The binder covered a largely helical surface of the tail assembly chaperone from unclassified Caudoviricetes. At its centre lay a hydrophobic patch, bordered on one side by serines leading into an acidic loop and on the other by a glutamate-rich C-terminal stretch. All structures and binding effects below were computed rather than measured, and may be mistaken.

Target sequence: MASRFKDFGSPAADKTVPLTFRLYGEDFHAVPSIQGKTLMGLVAESSAEDPGESAKMVLGFFDKVLLAESLVRFNELIDSKDKIVPAETLAEIVGWLVEEYSGRPEEQRED

Starting 93-residue minibinder: SLERDARKMRRVLDNTPPEQGGPWIAFAFFMALPKLDADPRVTKKELEEIRKARDDAKDSYLGAVAKGDSAAMKKALSDALDFLERLLKRLAQ

Folding the sequences together gives this model.
């Protein structure tokens, strides 16, 4: 078999329904799918040994994935003096988004 | 619980191509570390070691992705999970 060519296939059928999460009673919507480059970039930017740099990565991920109206509202919420959103909550939301974007069928096996 | 989270990471590693499941595993591991930091049973040395183990695995994983080496991708993530699983087993007594 010739070894200098590989066809990585055609696009799968895209999801069209935005991901939705709720924070403090308000719904926020994110794009249904993201590029693999975006997921790989998130991994590359994270650092357990330098947590301060990871804060920029978390906030930048929301900029990339939230739909425009949700991003405006989300930024207003996280900048609020009245409703404090802990850093841990922001990271948990990103974790959920990453789980959804990574395709979830295998985590349902054996459960 | 962290133990449940670790089992889920292992299941994803075992049942998903590492190109697909790897980013989630790497990020899920990253998110487990603050929970370990908050646990008084975890020593400072153990925290330093597991933080380094996670970052080393991330770098090895990304290097393997650049080469298209799926076995190396899986090994990098598995080695980090082995470390996490050993620590959690110690904490469970």
């Amino acid at each position: 078999m010739a070894s200098r060519f590989k066809d990585f296939g055609s696009p799968a059928a895209d999801k069209t329904v935005p991901l939705t999460f709720r924070l403090y009673g308000e719904d926020f919507h994110a794009v249904p799918s993201i590029q693999g480059k975006t997921l790989m970039g998130l991994v590359a930017e994270s650092s357990a040994e330098d947590p301060g740099e990871s804060a920029k990565m978390v906030l930048g991920f929301f900029d990339k994935v939230l739909l425009a109206e949700s991003l405006v509202r989300f930024n207003e919420l996280i900048d609020s003096k009245d409703k404090i959103v802990p850093a841990e909550t922001l990271a948990e939301i990103v974790g959920w988004l990453v789980e959804e974007y990574s395709g979830r069928p295998e985590e349902q096996r054996e459960d | 619980s962290l133990e449940r989270d670790a089992r889920k990471m292992r299941r994803v590693l075992d049942n998903t191509p590492p190109e697909q499941g790897g980013p989630w595993i790497a990020f899920a591991f990253f998110m487990a570390l603050p929970k370990l930091d908050a646990d008084p049973r975890v020593t400072k040395k153990e925290l330093e070691e597991i933080r380094k183990a996670r970052d080393d695995a991330k770098d090895s994983y990304l290097g393997a992705v650049a080469k298209g080496d799926s076995a190396a991708m899986k090994k990098a993530l598995s080695d980090a999970l082995d470390f996490l699983e050993r620590l959690l087993k110690r904490l469970a007594q």

Each mutant was built on and compared with the reference, the best design so far, initially the starting binder.

## Mutant 1

Trp24His/Asp55Tyr replaced a tryptophan lying against target Val98 and Glu99 and an aspartate hydrogen-bonded to target Ser47 and the Ala48 and Glu49 backbone. The pair was predicted to weaken binding. No reliable pose emerged, perhaps because histidine covers less surface and tyrosine fits the loop poorly.

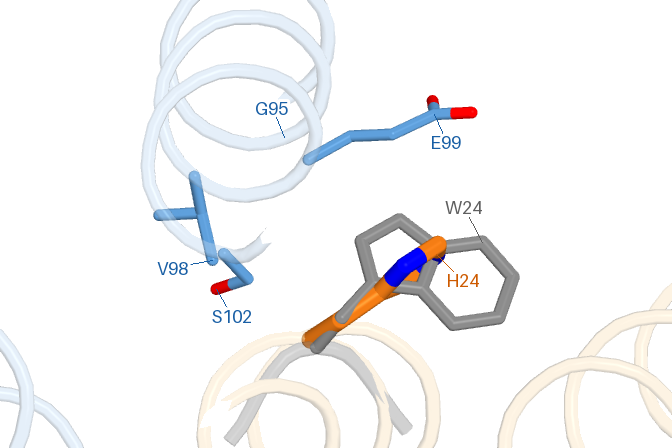
Trp24His, with the old side chain gray, the new one orange, and target residues including Val98 and Glu99 blue. Dashes in these pictures mark polar contacts in a single prediction; the text goes by what most predictions agree on, which may be fewer bonds.

## Mutant 2

In Arg11Lys/Glu19Phe/Leu33Arg, the first two original residues only grazed the target, while Leu33 rested on target Ala48. These replacements were expected to hurt. The binder could not be placed with confidence, leaving the cause unclear.

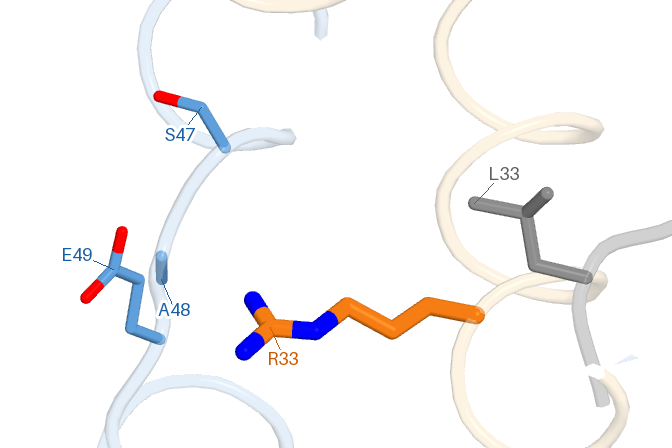
Leu33Arg beside target Ser47, Ala48 and Glu49.

## Mutant 3

Lys52Asp/Asp55Leu changed a lysine brushing target Glu49 and the aspartate bonded to that loop. The mutant was predicted to bind more weakly. Its pose was uncertain, but leucine's side chain cannot form hydrogen bonds, and Asp52 may have repelled the acidic loop.

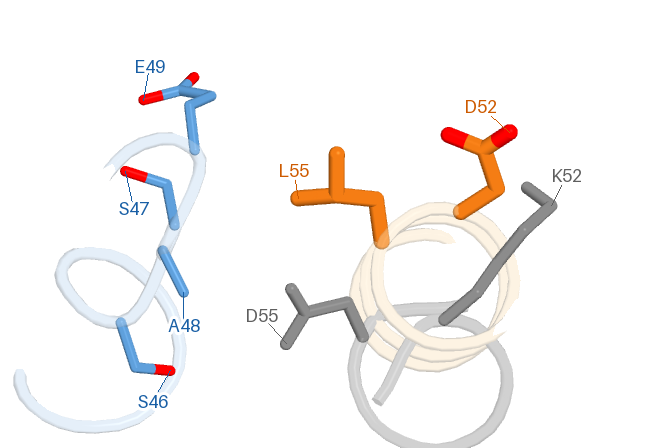
Asp55Leu and Lys52Asp near target Ser46 to Glu49.

## Mutant 4

Arg11Glu/Phe27Ile/Phe30Met altered the peripheral arginine and two central rings. Phe27 had contacted target Leu42, Met57, Val94, Gly95 and Val98, and Phe30 target Ser46 to Ala48, Ser54 and Met57. Strong destabilization of the complex was predicted. No dependable pose remained, plausibly because neither new side chain matched a ring's broad packing.

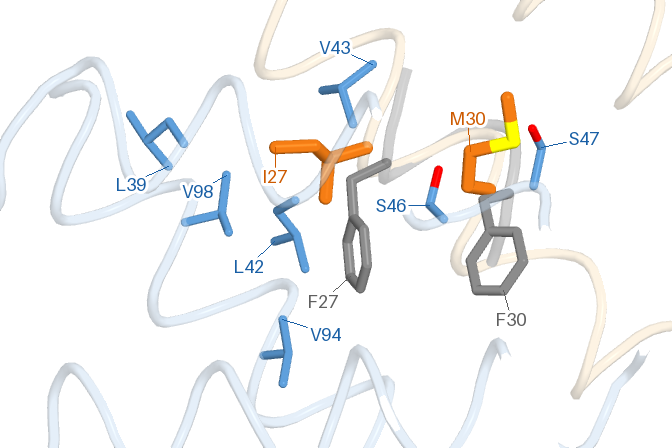
Phe27Ile and Phe30Met with target Leu42, Ser46, Val94 and Val98.

## Mutant 5

Arg11Trp/Thr16Tyr/Lys52Asn involved light contacts: Arg11 with target Glu107 and Arg109, Thr16 with target Glu106, and Lys52 with target Glu49. It was expected to hurt greatly. Without a credible pose, crowding by the rings and loss of positive charge near glutamates remained only possibilities.

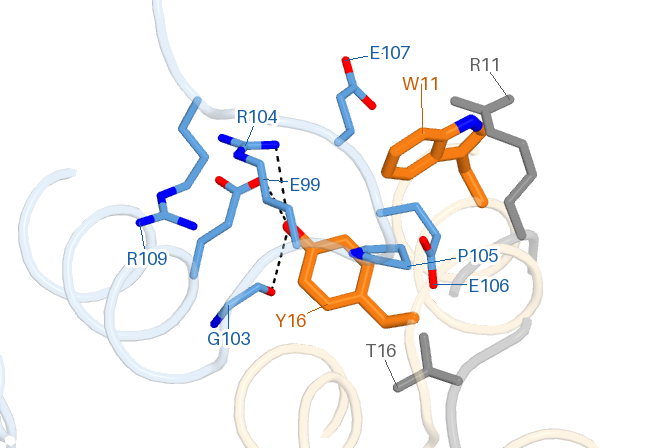
Thr16Tyr and Arg11Trp near target Pro105, Glu106, Glu107 and Arg109.

## Mutant 6

Arg11Glu/Pro23Lys/Lys52Leu changed two edge residues and a proline seated on target Leu39 and Met40. Much weaker binding was predicted. The arrangement was unresolved; lysine may have suited that hydrophobic spot poorly, and Glu11 its acidic surroundings.

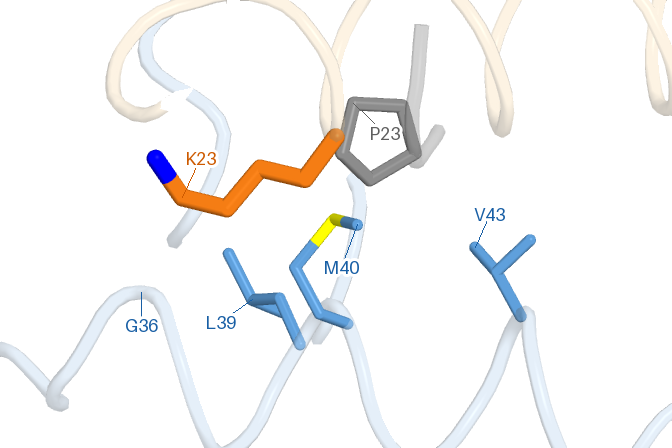
Pro23Lys beside target Leu39, Met40 and Val43.

## Mutant 7

Thr16Ser/Phe27Leu trimmed the threonine skimming target Glu106 and the ring in the hydrophobic patch. It was predicted to bind more tightly and became the reference. Leu27 met target Leu42, Val43 and Val98, binder Met31 gained target Val94, and Ser16 stayed marginal. Leucine apparently suited the patch, although several contacts vanished and the new ones did not clearly explain the gain.

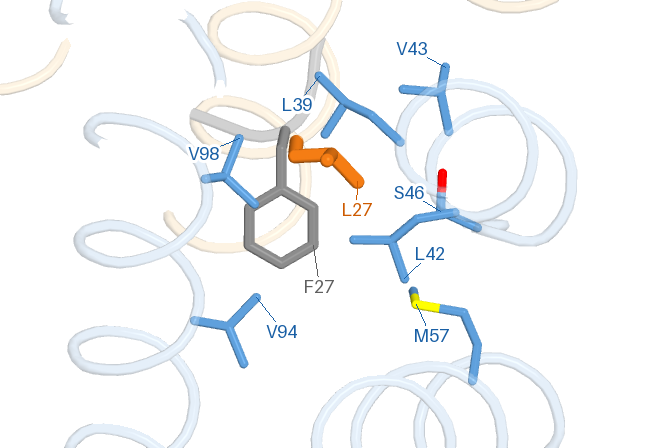
Phe27Leu among target Leu42, Val43, Met57 and Val98.

## Mutant 8

Val12Ala/Pro34Arg shortened a valine touching target Pro105 and replaced a proline with no lasting contact. Together they were predicted to destabilize the complex severely. No trustworthy pose was available to show why.

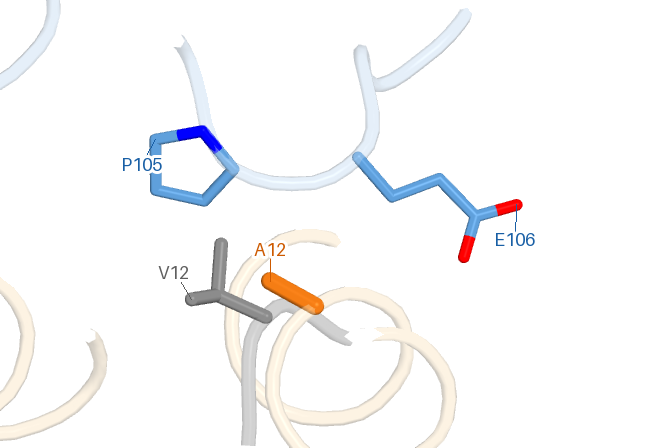
Val12Ala, overlaid on the reference pose, near target Pro105 and Glu106.

## Mutant 9

Gln20Val/Ala26Ser/Arg51Ile/Lys58Ser replaced two residues hydrogen-bonded to the target backbone, Gln20 at Ser102 and Lys58 at Ala44 and Ser46. Ala26 had grazed target Val43, and Arg51 had leaned on target Ala48. This set was expected to hurt substantially. Its placement was uncertain, with lost hydrogen bonds one possible cause.

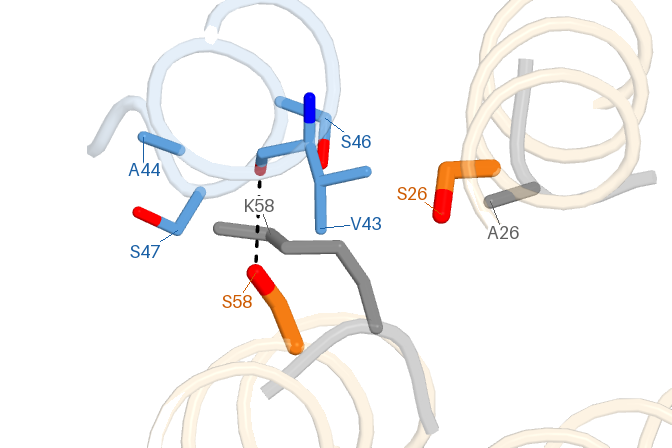
Lys58Ser and Ala26Ser near target Val43, Ala44, Ser46 and Ser47.

## Mutant 10

Val12Ala/Gln20Glu/Trp24Phe/Leu27Phe changed residues contacting, in order, target Pro105, Ser102, the Val98 and Glu99 pair, and the hydrophobic patch. The combination was predicted to stabilize the complex and was carried forward.

Phe27 recovered its original contacts. Phe24 lay on target Glu99 and Pro105, Ala12 on target Pro105 and Glu106, and Glu20 hydrogen-bonded to target Gln108. Binder Lys8, Arg11 and Asn15 also engaged target Glu106. Smaller side chains at 12 and 24 may jointly have let the C-terminal stretch settle closer.

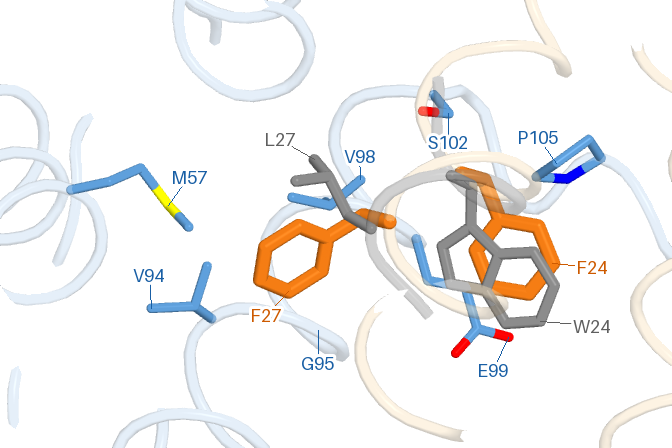
Leu27Phe and Trp24Phe with target Met57, Val98, Glu99 and Pro105.

## Mutant 11

Neither residue replaced in Pro34Arg/Leu77Phe had touched the target consistently. The mutant was predicted to bind more weakly. Arg34 formed a salt bridge with target Glu88 and Phe77 found no steady partner, while hydrogen bonds to target Glu106 and Gln108 disappeared. Those losses may have outweighed the bridge.

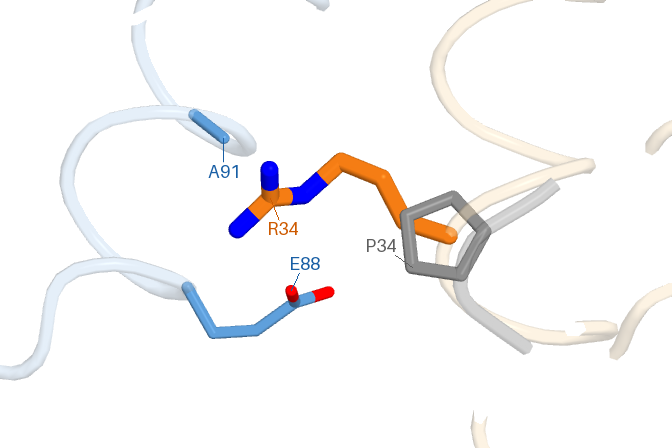
Pro34Arg near target Glu88 and Ala91.

## Mutant 12

Ala12Lys/Phe30Thr exchanged the alanine against target Pro105 and Glu106 and the ring reaching from the target's serines to its Met57. A large loss of affinity was predicted. Thr30 kept only target Ser46, Lys12 bonded to the backbone of target Gly103, and contacts with target Glu106 thinned. Reduced packing at 30 and added bulk at 12 could both have contributed.

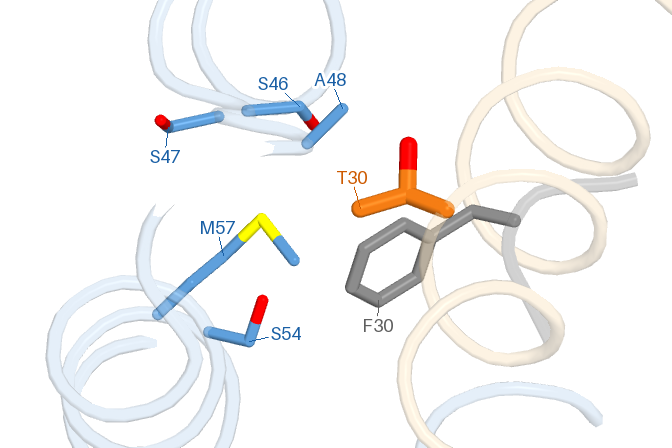
Phe30Thr with target Ser46, Ala48, Ser54 and Met57.

## Mutant 13

Glu20Arg/Arg54Ala/Leu62Met replaced the hydrogen-bond partners of target Gln108 and Ser46, plus a leucine on target Val43 and Ala44. It was expected to hurt considerably. Met62 reached target Met40 and Val43, but Arg20 made only glancing contact and Ala54 none that lasted. The missing hydrogen bonds probably mattered.

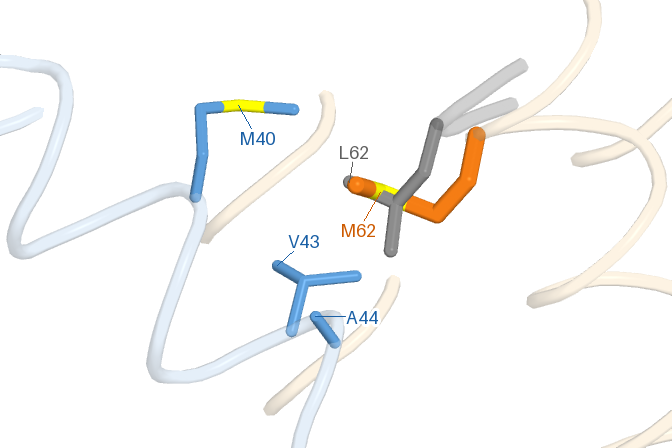
Leu62Met beside target Met40, Val43 and Ala44.

## Mutant 14

Lys8Arg/Asp14Glu/Pro17Ser/Asp55Arg altered a lysine salt-bridged to target Glu99, two residues skirting the target's C-terminus, and the loop-binding aspartate. These changes were predicted to destabilize the complex. The binder shifted, Arg8 scarcely reached target Glu99, and the other new residues lacked steady contacts. Positive charge alone apparently did not ensure a fit to this acidic surface.

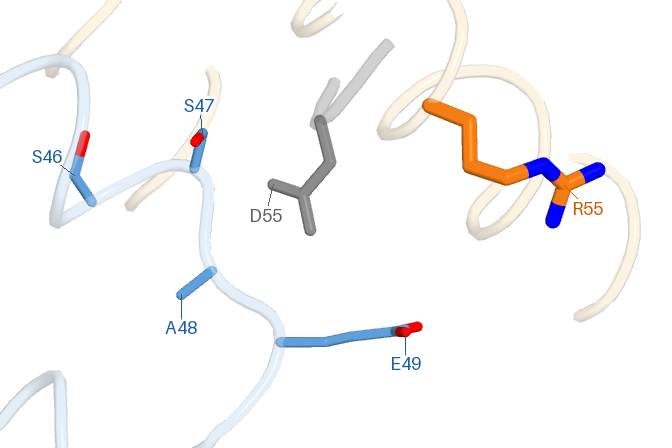
Asp55Arg near target Ser46 to Glu49.

## Mutant 15

Glu20Asp/Arg54Lys shortened the residues bonded to target Gln108 and Ser46 while preserving their charges. Weaker binding was predicted. In an altered pose, Asp20 lost target Gln108, and Lys54 moved to target Ser47 and the Ala48 backbone. Side-chain reach therefore seemed important.

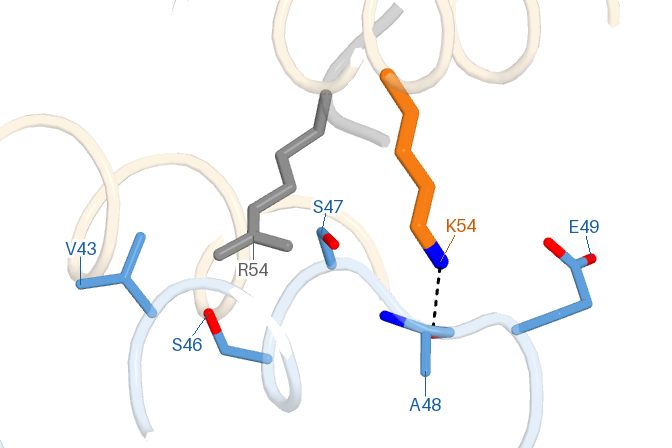
Arg54Lys beside target Ser46, Ser47 and Ala48.

## Mutant 16

Pro23Ser/Phe30Asn/Asp55Gln/Lys58Tyr changed the proline on target Leu39 and Met40 and three residues gripping the region around target Ser46 and Ser47. The mutant was predicted to bind far more weakly. No convincing pose was found; polar residues at 23 and 30 likely sacrificed hydrophobic packing.

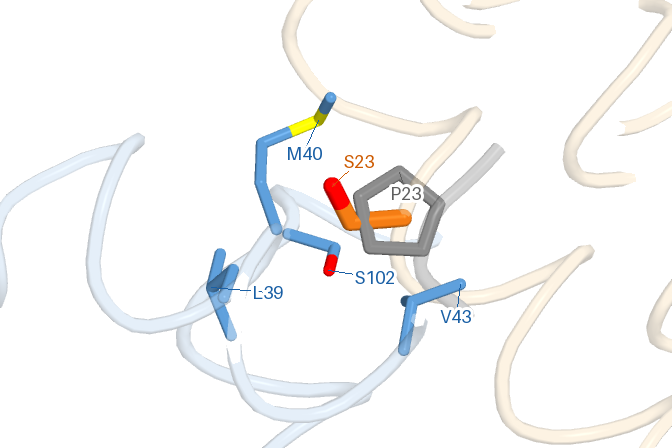
Pro23Ser near target Leu39, Met40 and Val43.

## Mutant 17

Pro34Arg/Arg51Ala/Lys58Ser replaced the unengaged proline, the arginine on target Ala48, and the lysine contacting target Val43 and nearby backbone. It was expected to help and became the reference.

Arg34 hydrogen-bonded to target Ser54 and the backbone of target Glu45, Ser46 and Ala48. Ser58 bonded to target Ser47, Ala51 grazed target Glu49, and binder Phe30 lost target Ala48 and Ser54. Because Arg34 and Ser58 had each appeared in unfavorable mutants, the benefit probably depended on context, perhaps with shorter residues at 51 and 58 freeing the loop to meet the arginine.

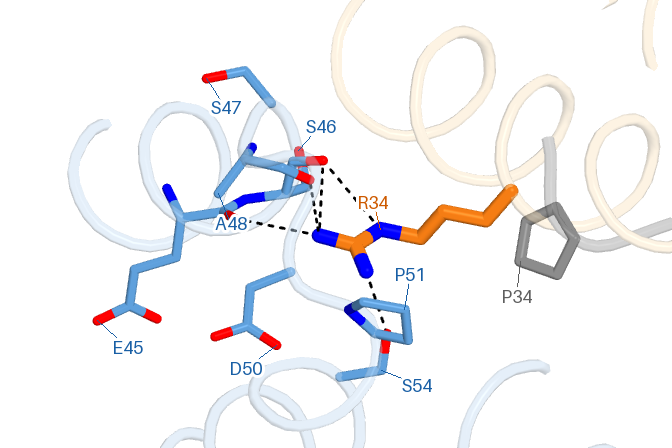
Pro34Arg with target Glu45, Ser46, Ala48 and Ser54, the earlier binder overlaid on the new pose.

## The resulting design

Mutant 17 was best overall and was predicted, in a confident pose, to bind far more tightly than the start. It carried Val12Ala/Thr16Ser/Gln20Glu/Trp24Phe/Pro34Arg/Arg51Ala/Lys58Ser.

Final sequence: SLERDARKMRRALDNSPPEEGGPFIAFAFFMALRKLDADPRVTKKELEEIAKARDDASDSYLGAVAKGDSAAMKKALSDALDFLERLLKRLAQ

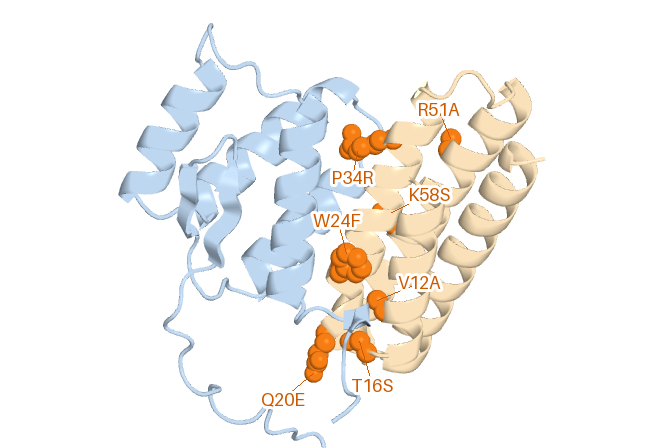
The final complex, with the target pale blue, the binder pale orange and side chains differing from the start as orange spheres.

No replacement was tested alone, so preferences at single positions remained inferences. The predictions favored a hydrophobic centre on the binder: Pro23 on target Leu39 and Met40, phenylalanine or leucine at 27 against target Leu42 and Val98, and Phe30 over target Ser46 and Ser47. Binder Met31, Tyr61, Leu62 and Val65 extended this packing.

Toward the target's C-terminus, they favored binder Lys8 paired with target Glu99, a small Ala12 together with Phe24 against target Pro105, and Ser16 and Glu20 bonding to target Gln108. At the acidic loop, they favored Arg34 as a hydrogen-bond donor, accompanied by small residues at 51 and 58, and Arg54, which ended in a salt bridge with target Glu49.

They disfavored combinations that put polar residues at binder positions 23 or 30, added bulk at 11, 12 or 16, or shortened 54. Every mutant replacing Asp55 also fared worse in the predictions, although its hydrogen bonds were absent from the final complex.